# Substitutions in an antibody Fv directed at an XRE family transcriptional regulator

The binder covers a largely helical surface of an XRE family transcriptional regulator, where tyrosines and lysines lie among aliphatic and acidic side chains. No binding measurements enter this account: structures and outcomes alike are computed.

Target sequence: MNCYDEIFNTIKKLIENKEISSYQINKYTGISYGNINAMRRGERRIENLSLKNAKILYEYAKKVL

Starting Fv: VH: QVQLVQSGAEVKKPGSSVKVSCKASGGTFSISTISWVRQAPGQGLEWMGWIVFFGGNKNYAQKFQGRVIITADESSNTAYMELNSLKSEDTAVYYCAKDLSLRTGGYILYFAGVFDIWGQGTMVTVSS VL: DIVLTQTPLSLPVSLGDQASISCRSSQSMLEDFDFNSLHWYLQKPGQSPKLLIYKVSNRFSGVPDRFSGSGSGTDFTLKISRVEAEDLGVYFCSQLSPKFRTTFGAGTKLELK

Backbone model:
């Protein structure tokens, strides 16, 4: 599994987790509640995250998952 | 168990600044949020702001915006609160506190704004 | 910002009494989110505050079951079924706003008659 797939799948696990609220993710990452919820509803694609946001979401997911 | 140990008491003159430290130790984790809460003598609790060690995201109470600087050093697990342009009404005990975290189902849940562990407090006296 | 109003400000009791402390919020608890939910702390003289109850009714680890919290909307209550000497001190309620800003109530002093 390459580095891209590792990052993508880890962020996907975070987004799909029903116990970790979008507000928790917002507080700890700074990424807007609206963007997180849009990804959870399938209205925004994880692939379209900026490099900065993908990095911080990945690092956060590694700490809480 | 996580413990928060704060720097010692300070006596300051009006117009000066103070920087209080808060070191987290004894924990195995991970993402920590430190909030700063002060208490003037005989008064209630007043929230000042918070910082997340991971990534440095922060928020300040409106009252302190422009006067307070909260920082963190993830490598030393230490948060700092600097209050500038001190006035006599800034005389207070300054506490740091962390958000509650619970491990469940193989992941960690954080309860924002729920303070389970508090530092011992740092008395800051501002007198002319 | 949220305003929390605690009543009473002073509550004289005898040991063994039931005590009830109210906290009223200027903003209703958000049912779909964790925001504006209500938390309770006890501060004994010369000590840091200690968490008692979070999210209205959840007792923190080590808190005796004589403490219970209830409420919804804007009105919240902390009850102590049988006051013990170790329960004396100042009780604070708190809430977290959707902007992640915390507000504390002014406190209720639980003291002996």
């Amino acid at each position: 599994m390459n580095c891209y797939d590792e990052i993508f799948n880890t962020i996907k696990k975070l987004i799909e987790n029903k116990e970790i609220s979008s507000y928790q993710i917002n507080k700890y990452t700074g990424i807007s509640y609206g963007n997180i919820n849009a990804m959870r509803r399938g209205e925004r694609r994880i692939e379209n995250l900026s490099l900065k946001n993908a990095k911080i979401l990945y690092e956060y997911a590694k700490k809480v998952l | 168990q996580v413990q928060l140990v704060q720097s010692g008491a300070e006596v300051k003159k009006p117009g000066s600044s103070v920087k209080v430290s808060c070191k987290a130790s004894g924990g195995t984790f991970s993402i920590s949020t430190i909030s700063w809460v002060r208490q003037a003598p005989g008064q209630g609790l007043e929230w000042m702001g918070w910082i997340v060690f991971f990534g440095g995201n922060k928020n300040y109470a409106q009252k302190f915006q422009g006067r307070v600087i909260i920082t963190a050093d993830e490598s030393s697990n230490t948060a700092y609160m600097e209050l500038n342009s001190l006035k006599s009404e800034d005389t207070a005990v300054y506490y740091c506190a962390k958000d509650l975290s619970l491990r469940t189902g193989g992941y960690i849940l954080y309860f924002a704004g729920v303070f389970d562990i508090w530092g011992q407090g740092t008395m800051v006296t501002v007198s002319s | 910002d949220i305003v929390l109003t605690q009543t009473p400000l002073s509550l004289p009791v005898s040991l063994g009494d039931q005590a009830s402390i109210s906290c009223r919020s200027s903003q209703s608890m958000l049912e779909d989110f964790d925001f504006n939910s209500l938390h309770w702390y006890l501060q004994k003289p010369g000590q840091s505050p200690k968490l008692l109850i979070y999210k209205v009714s959840n007792r923190f680890s080590g808190v005796p079951d004589r403490f219970s919290g209830s409420g919804s909307g804007t009105d919240f209550t902390l009850k102590i079924s049988r006051v013990e000497a170790e329960d004396l001190g100042v009780y604070f309620c708190s809430q977290l706003s959707p902007k992640f800003r915390t507000t504390f109530g002014a406190g209720t002093k639980l003291e002996l008659k």

Heavy- and light-chain residues carry the prefixes H: and L:, and target residues carry none. Numbering is sequential along each chain. Every variant is made from, and compared with, the current lead, initially the starting design.

## H:threonine 33 to isoleucine, H:leucine 109 to methionine and L:phenylalanine 35 to arginine

H:Thr33 in CDR-H1 rests against Lys27, H:Leu109 in CDR-H3 against Glu19 and Ile20, and L:Phe35 in CDR-L1 against Tyr23. With these substitutions, predicted binding comes out weaker than for the current lead. The variant cannot be placed reliably on the target, and the loss cannot be assigned to any one change.

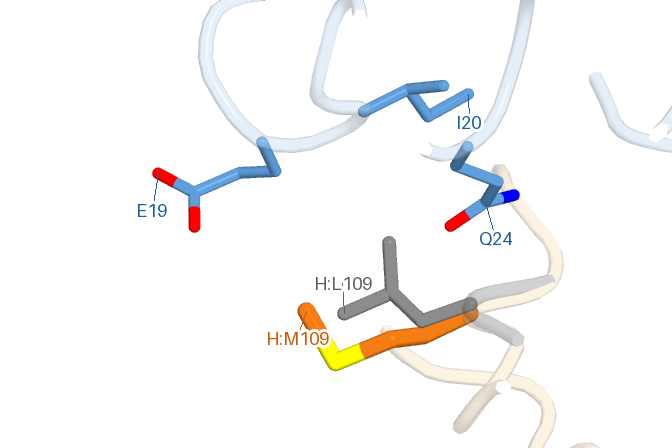
H:leucine 109 to methionine near Glu19, Ile20 and Gln24, with the old side chain gray, the new one orange and target residues blue. In every panel, a dashed line is a polar contact in that particular model; only those that persist from model to model count as bonds in the text.

## L:phenylalanine 100 to histidine

L:Phe100 in CDR-L3 lies against Tyr23 and Lys27. Should the binder carry histidine here, its affinity is expected to hold roughly steady. The imidazole keeps both contacts and adds hydrogen bonds to Tyr23 and Asn26, while L:Leu96 and L:Ser97 also engage Tyr23. The new bonds may merely repay the cost of removing water from polar groups.

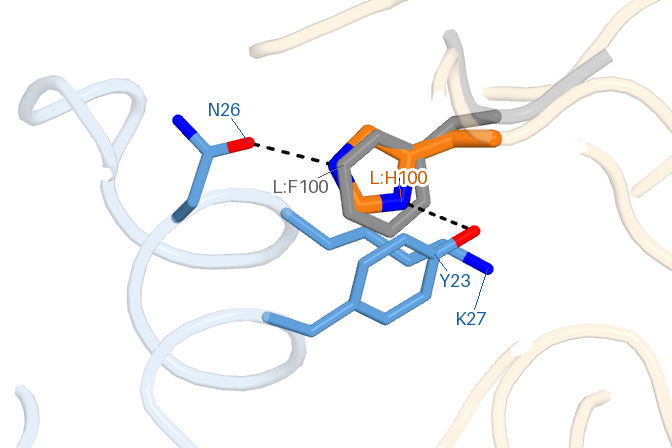
L:phenylalanine 100 to histidine, with Tyr23, Asn26 and Lys27.

## L:phenylalanine 33 to valine

L:Phe33 in CDR-L1 also leans on Tyr23. In the valine variant, modelled recognition of the target is essentially intact. Valine still reaches Tyr23, suggesting that an aromatic ring is unnecessary here.

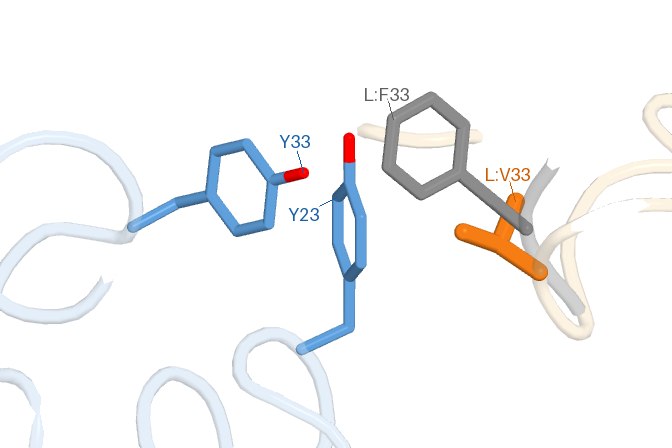
L:phenylalanine 33 to valine, with the target's Tyr23 and Tyr33.

## L:phenylalanine 33 to aspartate

A carboxylate now replaces the same ring beside Tyr23. The substitution leaves predicted binding about unchanged. L:Asp33 makes no lasting contact, while hydrogen bonds appear from H:Ser30 to Lys63 and from L:Asp34 to Ser21. Either these compensate or the original contact contributes little.

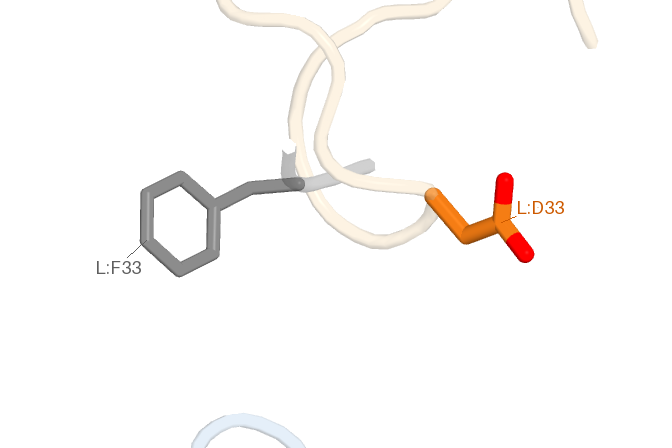
L:phenylalanine 33 to aspartate, with the old binder laid onto the new pose and no target residue close enough to draw.

## H:asparagine 57 to leucine

H:Asn57 in CDR-H2 forms a hydrogen bond with the backbone of Lys27. Leucine is evaluated in its place, and the result is predicted to be a looser binder than the current lead. No dependable complex emerges. Leucine is similar in size but lacks the amide, so the missing hydrogen bond is a likely cause.

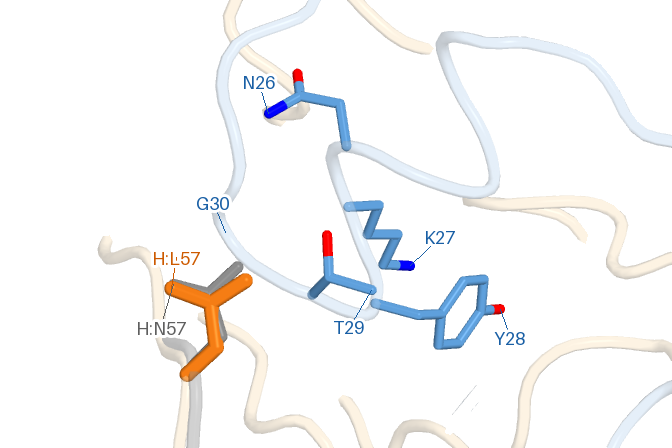
H:asparagine 57 to leucine, laid onto the earlier design's pose, with the target stretch from Asn26 to Gly30.

## H:phenylalanine 54 to lysine

H:Phe54 in CDR-H2 nestles among Ile56, Glu59, Tyr60 and Lys63. What is modelled here is lysine, and it appears to impair binding severely. The binding mode becomes uncertain. Although lysine might pair with Glu59, it probably cannot replace the ring's broad nonpolar surface, and it brings positive charge close to Lys63.

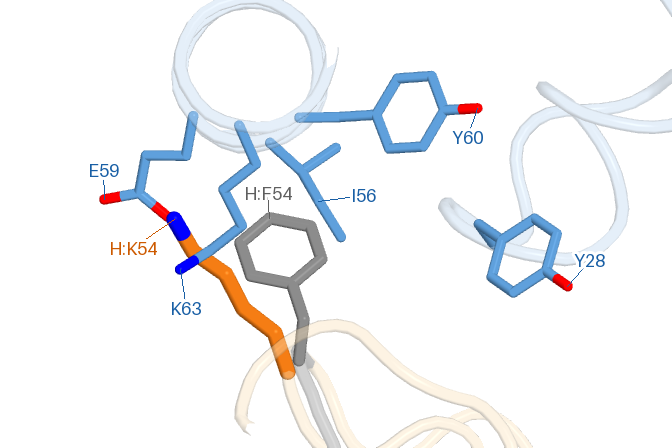
H:phenylalanine 54 to lysine, laid onto the earlier design's pose, with Tyr28, Ile56, Glu59, Tyr60 and Lys63.

## L:phenylalanine 33 to leucine

This substitution exchanges the ring that meets Tyr23 for a branched aliphatic group. With leucine, computed binding comes out about equal to that of the current lead. L:Leu33 only grazes Tyr23, which, together with the valine and aspartate results, suggests a permissive position at the rim of the interface.

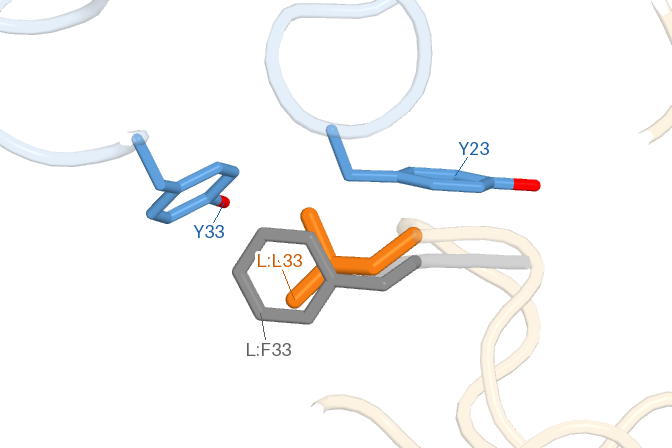
L:phenylalanine 33 to leucine, with the target's Tyr23 and Tyr33.

## H:valine 52 to isoleucine, H:asparagine 57 to tyrosine and L:phenylalanine 33 to isoleucine

H:Val52 in CDR-H2 contacts Tyr28, H:Asn57 bonds to the Lys27 backbone, and L:Phe33 meets Tyr23. Should the binder carry these substitutions, its affinity is predicted to fall. No trustworthy pose is obtained. Losing the asparagine is a plausible cause, given the earlier leucine at that position, but the effects are not separated.

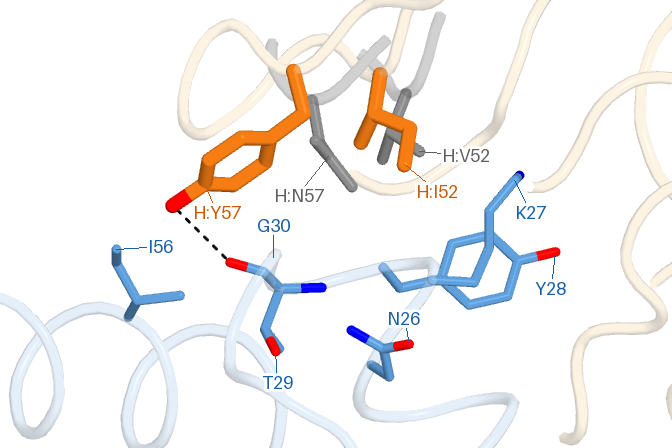
H:asparagine 57 to tyrosine and H:valine 52 to isoleucine, with the target's Asn26 to Gly30 and Ile56.

## H:tyrosine 110 to aspartate

H:Tyr110 in CDR-H3 lies against Gln24, Tyr28 and Val64, and its backbone forms a hydrogen bond with Gln24. In the aspartate variant, predicted recognition of the target is far better, and this design becomes the current lead.

H:Asp110 keeps the backbone bond and the packing with Gln24 and Tyr28, and adds a salt bridge to Lys27 and a hydrogen bond to Tyr28. Elsewhere, H:Thr33 gains hydrogen bonds to Lys27 and Tyr28 and H:Ile31 reaches Val64, while the framework residue H:Glu74 loses its salt bridge to Lys63. The short carboxylate probably suits this site because it can accept hydrogen bonds from both a lysine amine and a tyrosine hydroxyl.

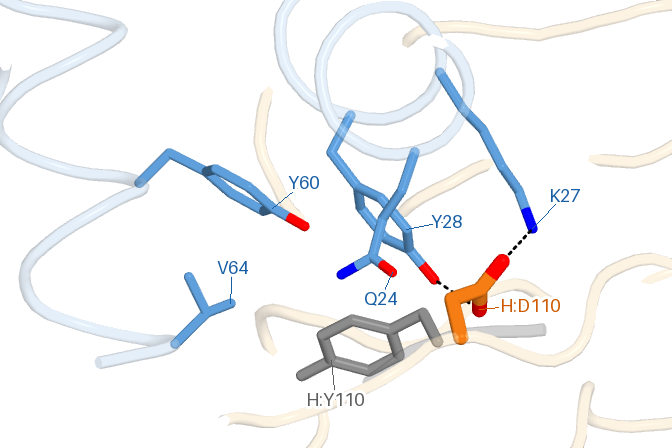
H:tyrosine 110 to aspartate, with Gln24, Lys27, Tyr28, Tyr60 and Val64.

## L:leucine 96 to alanine

L:Leu96 in CDR-L3 has no persistent contact with the target in the current lead. Shortening it to alanine leaves modelled binding about unchanged. Alanine makes no stable contact either; L:Pro98 now meets Tyr23, and L:Phe100 loses Tyr23 and Lys27. This loop apparently can rearrange at little cost.

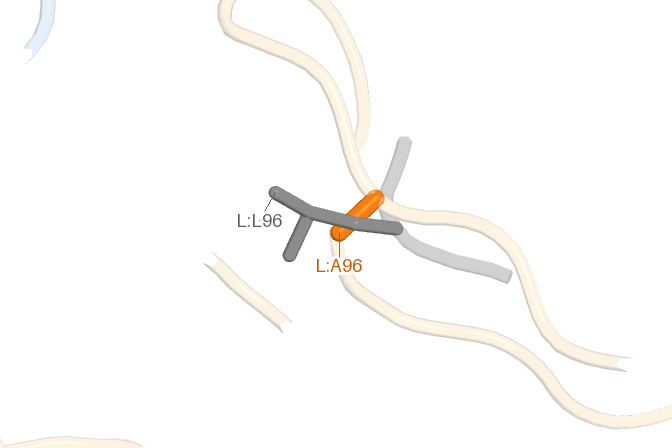
L:leucine 96 to alanine, with no target residue close enough to draw.

## H:tyrosine 107 to valine

In the current lead, H:Tyr107 in CDR-H3 touches Asn17, Ile20 and Leu65. Valine is evaluated here, and the result is predicted to be a tighter binder, so the substitution is carried forward. H:Val107 keeps Ile20 and Leu65 and exchanges Asn17 for Glu19. A compact aliphatic group may fit this hydrophobic patch better than a bulky phenol.

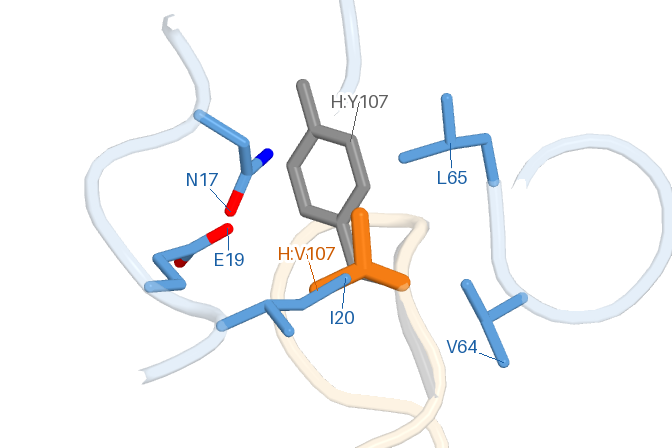
H:tyrosine 107 to valine, with Asn17, Glu19, Ile20, Val64 and Leu65.

## H:threonine 104 to leucine, H:glycine 105 to arginine and L:phenylalanine 100 to isoleucine

H:Thr104 and H:Gly105 in CDR-H3 just brush Glu19, while L:Phe100 rests on Tyr23 and Lys27. Modelled together, the substitutions appear to enhance binding, and all enter the current lead. H:Arg105 lies along Glu19 and forms a salt bridge with it, H:Leu104 has no stable contact, and L:Ile100 retains only Lys27. The new charge pair is an attractive explanation, although no variant isolates it.

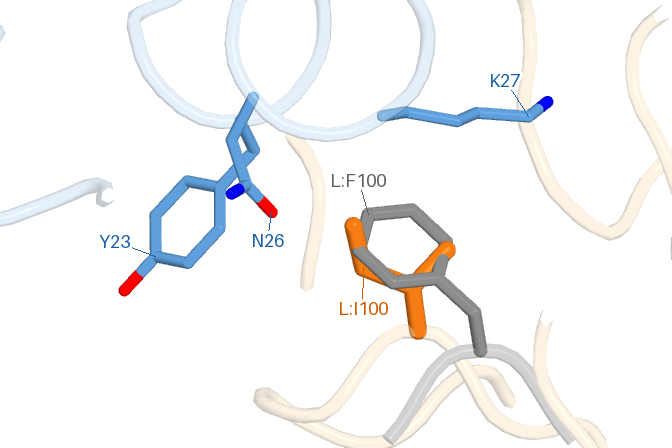
L:phenylalanine 100 to isoleucine, with Tyr23, Asn26 and Lys27.

## L:phenylalanine 33 to aspartate in the current lead

L:Phe33 now makes only a glancing contact with Ser21. With aspartate, predicted binding comes out about equal to that of the current lead, which is retained. L:Asp33 again finds no steady partner, consistent with a peripheral position.

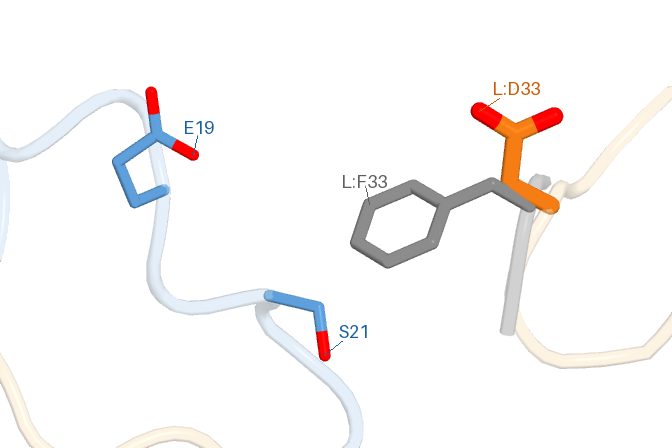
L:phenylalanine 33 to aspartate, with Glu19 and Ser21.

## H:aspartate 99 to arginine, H:leucine 109 to lysine and L:aspartate 32 to glutamate

H:Asp99 in CDR-H3 forms a salt bridge with Lys27, H:Leu109 covers Glu19 and Ile20, and L:Asp32 in CDR-L1 skims the target's Tyr23 and Tyr33. Should the binder carry these substitutions, its affinity is expected to fall steeply. The complex is no longer well defined. Charge reversal beside Lys27 and a charge against Ile20 could each contribute, but their shares are unknown.

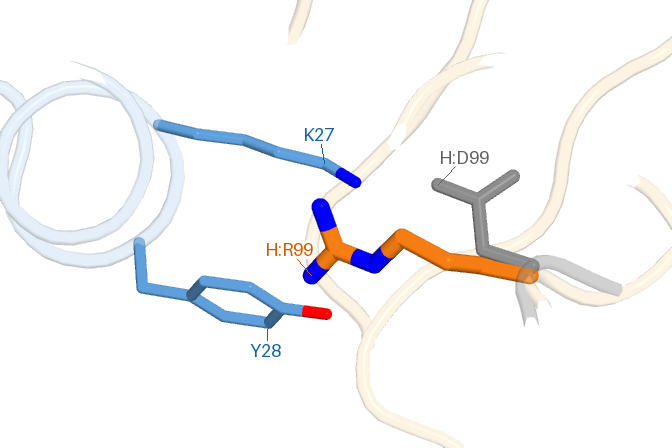
H:aspartate 99 to arginine, laid onto the earlier design's pose, with Lys27 and Tyr28.

## H:leucine 104 to valine

H:Leu104 has no regular partner on the target. In the valine variant, computed recognition is essentially intact, and the current lead stands. Valine likewise stays clear of the target, which probably explains why the size difference matters little.

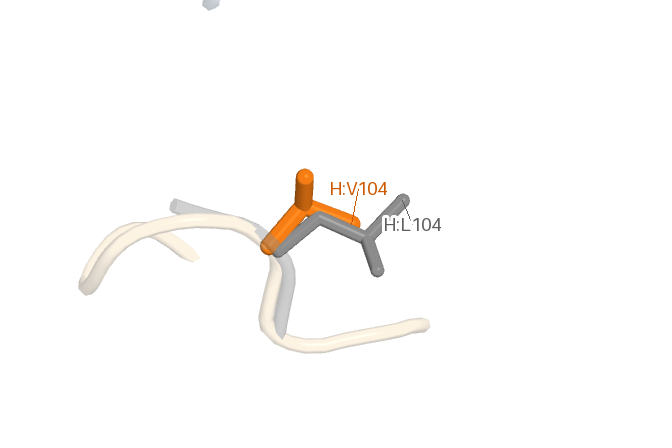
H:leucine 104 to valine, with no target residue close enough to draw.

## H:threonine 33 to lysine

H:Thr33 sits against Lys27 and forms hydrogen bonds with both Lys27 and Tyr28. Lysine here greatly weakens predicted binding, and no credible placement is found. A long cationic side chain would probably crowd the site and repel Lys27 while giving up the threonine hydroxyl. The earlier variant containing H:Ile33 also lacks that hydroxyl, though it carries other changes.

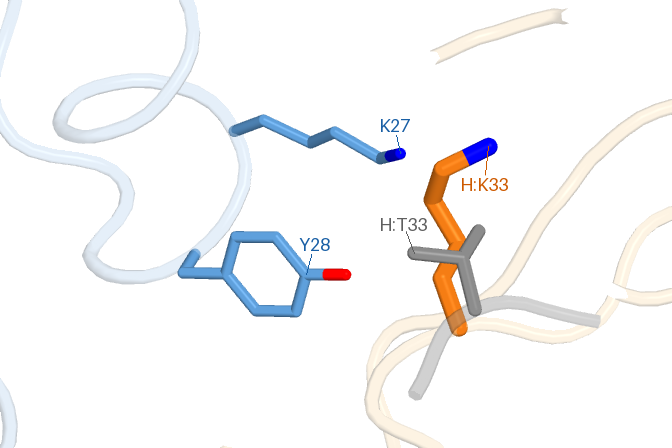
H:threonine 33 to lysine, laid onto the earlier design's pose, with Lys27 and Tyr28.

## H:alanine 112 to asparagine

H:Ala112 in CDR-H3 makes marginal contact with Lys27. Asparagine is evaluated in its place, and the result is predicted to be a looser binder than the current lead. Yet H:Asn112 presses against Lys27 and forms a hydrogen bond with it, so the contacts do not explain the loss. The amide may crowd a lysine already well supplied with partners.

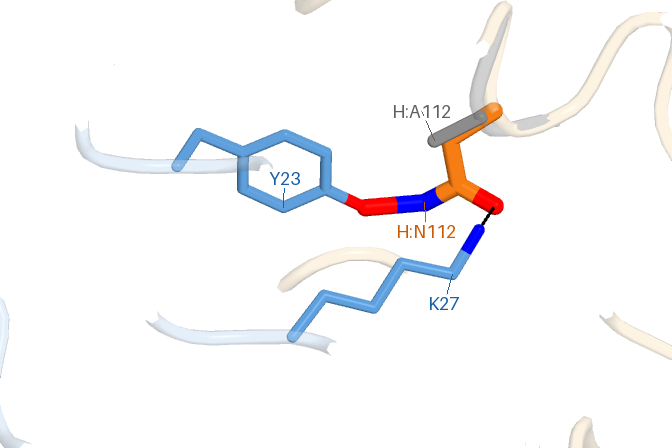
H:alanine 112 to asparagine, with Tyr23 and Lys27.

## The final design and the target's preferences

The best design carries H:threonine 104 to leucine, H:glycine 105 to arginine, H:tyrosine 107 to valine, H:tyrosine 110 to aspartate and L:phenylalanine 100 to isoleucine. It is predicted to bind far better than the starting Fv, with a confidently modelled interface.

Final Fv: VH: QVQLVQSGAEVKKPGSSVKVSCKASGGTFSISTISWVRQAPGQGLEWMGWIVFFGGNKNYAQKFQGRVIITADESSNTAYMELNSLKSEDTAVYYCAKDLSLRLRGVILDFAGVFDIWGQGTMVTVSS VL: DIVLTQTPLSLPVSLGDQASISCRSSQSMLEDFDFNSLHWYLQKPGQSPKLLIYKVSNRFSGVPDRFSGSGSGTDFTLKISRVEAEDLGVYFCSQLSPKIRTTFGAGTKLELK

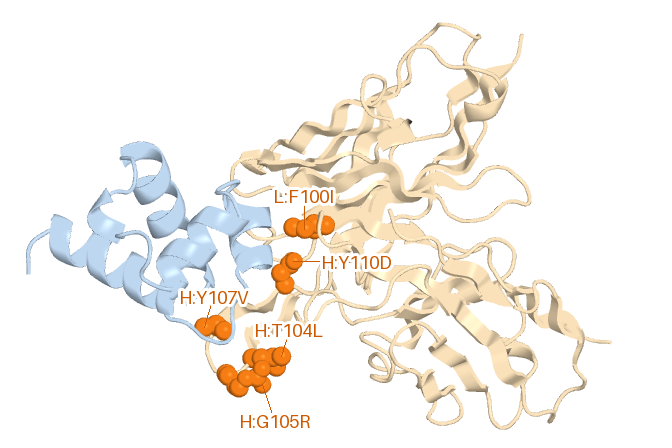
The whole final complex, with the target pale blue, the binder pale orange and side chains that differ from the start as orange spheres.

The predictions favor a heavy-chain interface centered on Lys27 and Tyr28. These residues call for short acidic or polar partners: aspartates at H:99 and H:110, threonine at H:33, and asparagine at H:57 for the Lys27 backbone. H:Trp50 and H:Val52 supply the surrounding packing.

On the flanks, the favored arrangement places phenylalanine at H:54 against Tyr28, Glu59, Tyr60 and Lys63, and aliphatic residues at H:107 and H:109 against Ile20, with the compact valine also reaching Leu65. The CDR-H3 backbone bonds to Gln24 and Val64. Arginine at H:105 complements Glu19, although its benefit is seen only in combination. L:33, L:96, L:100 and H:104 appear tolerant of the changes tried.

The predictions argue against positive charge near Lys27, lysine at H:54, loss of the H:57 amide and asparagine in place of the small H:Ala112. Extra hydrogen bonds do not by themselves bring stronger predicted binding to this surface.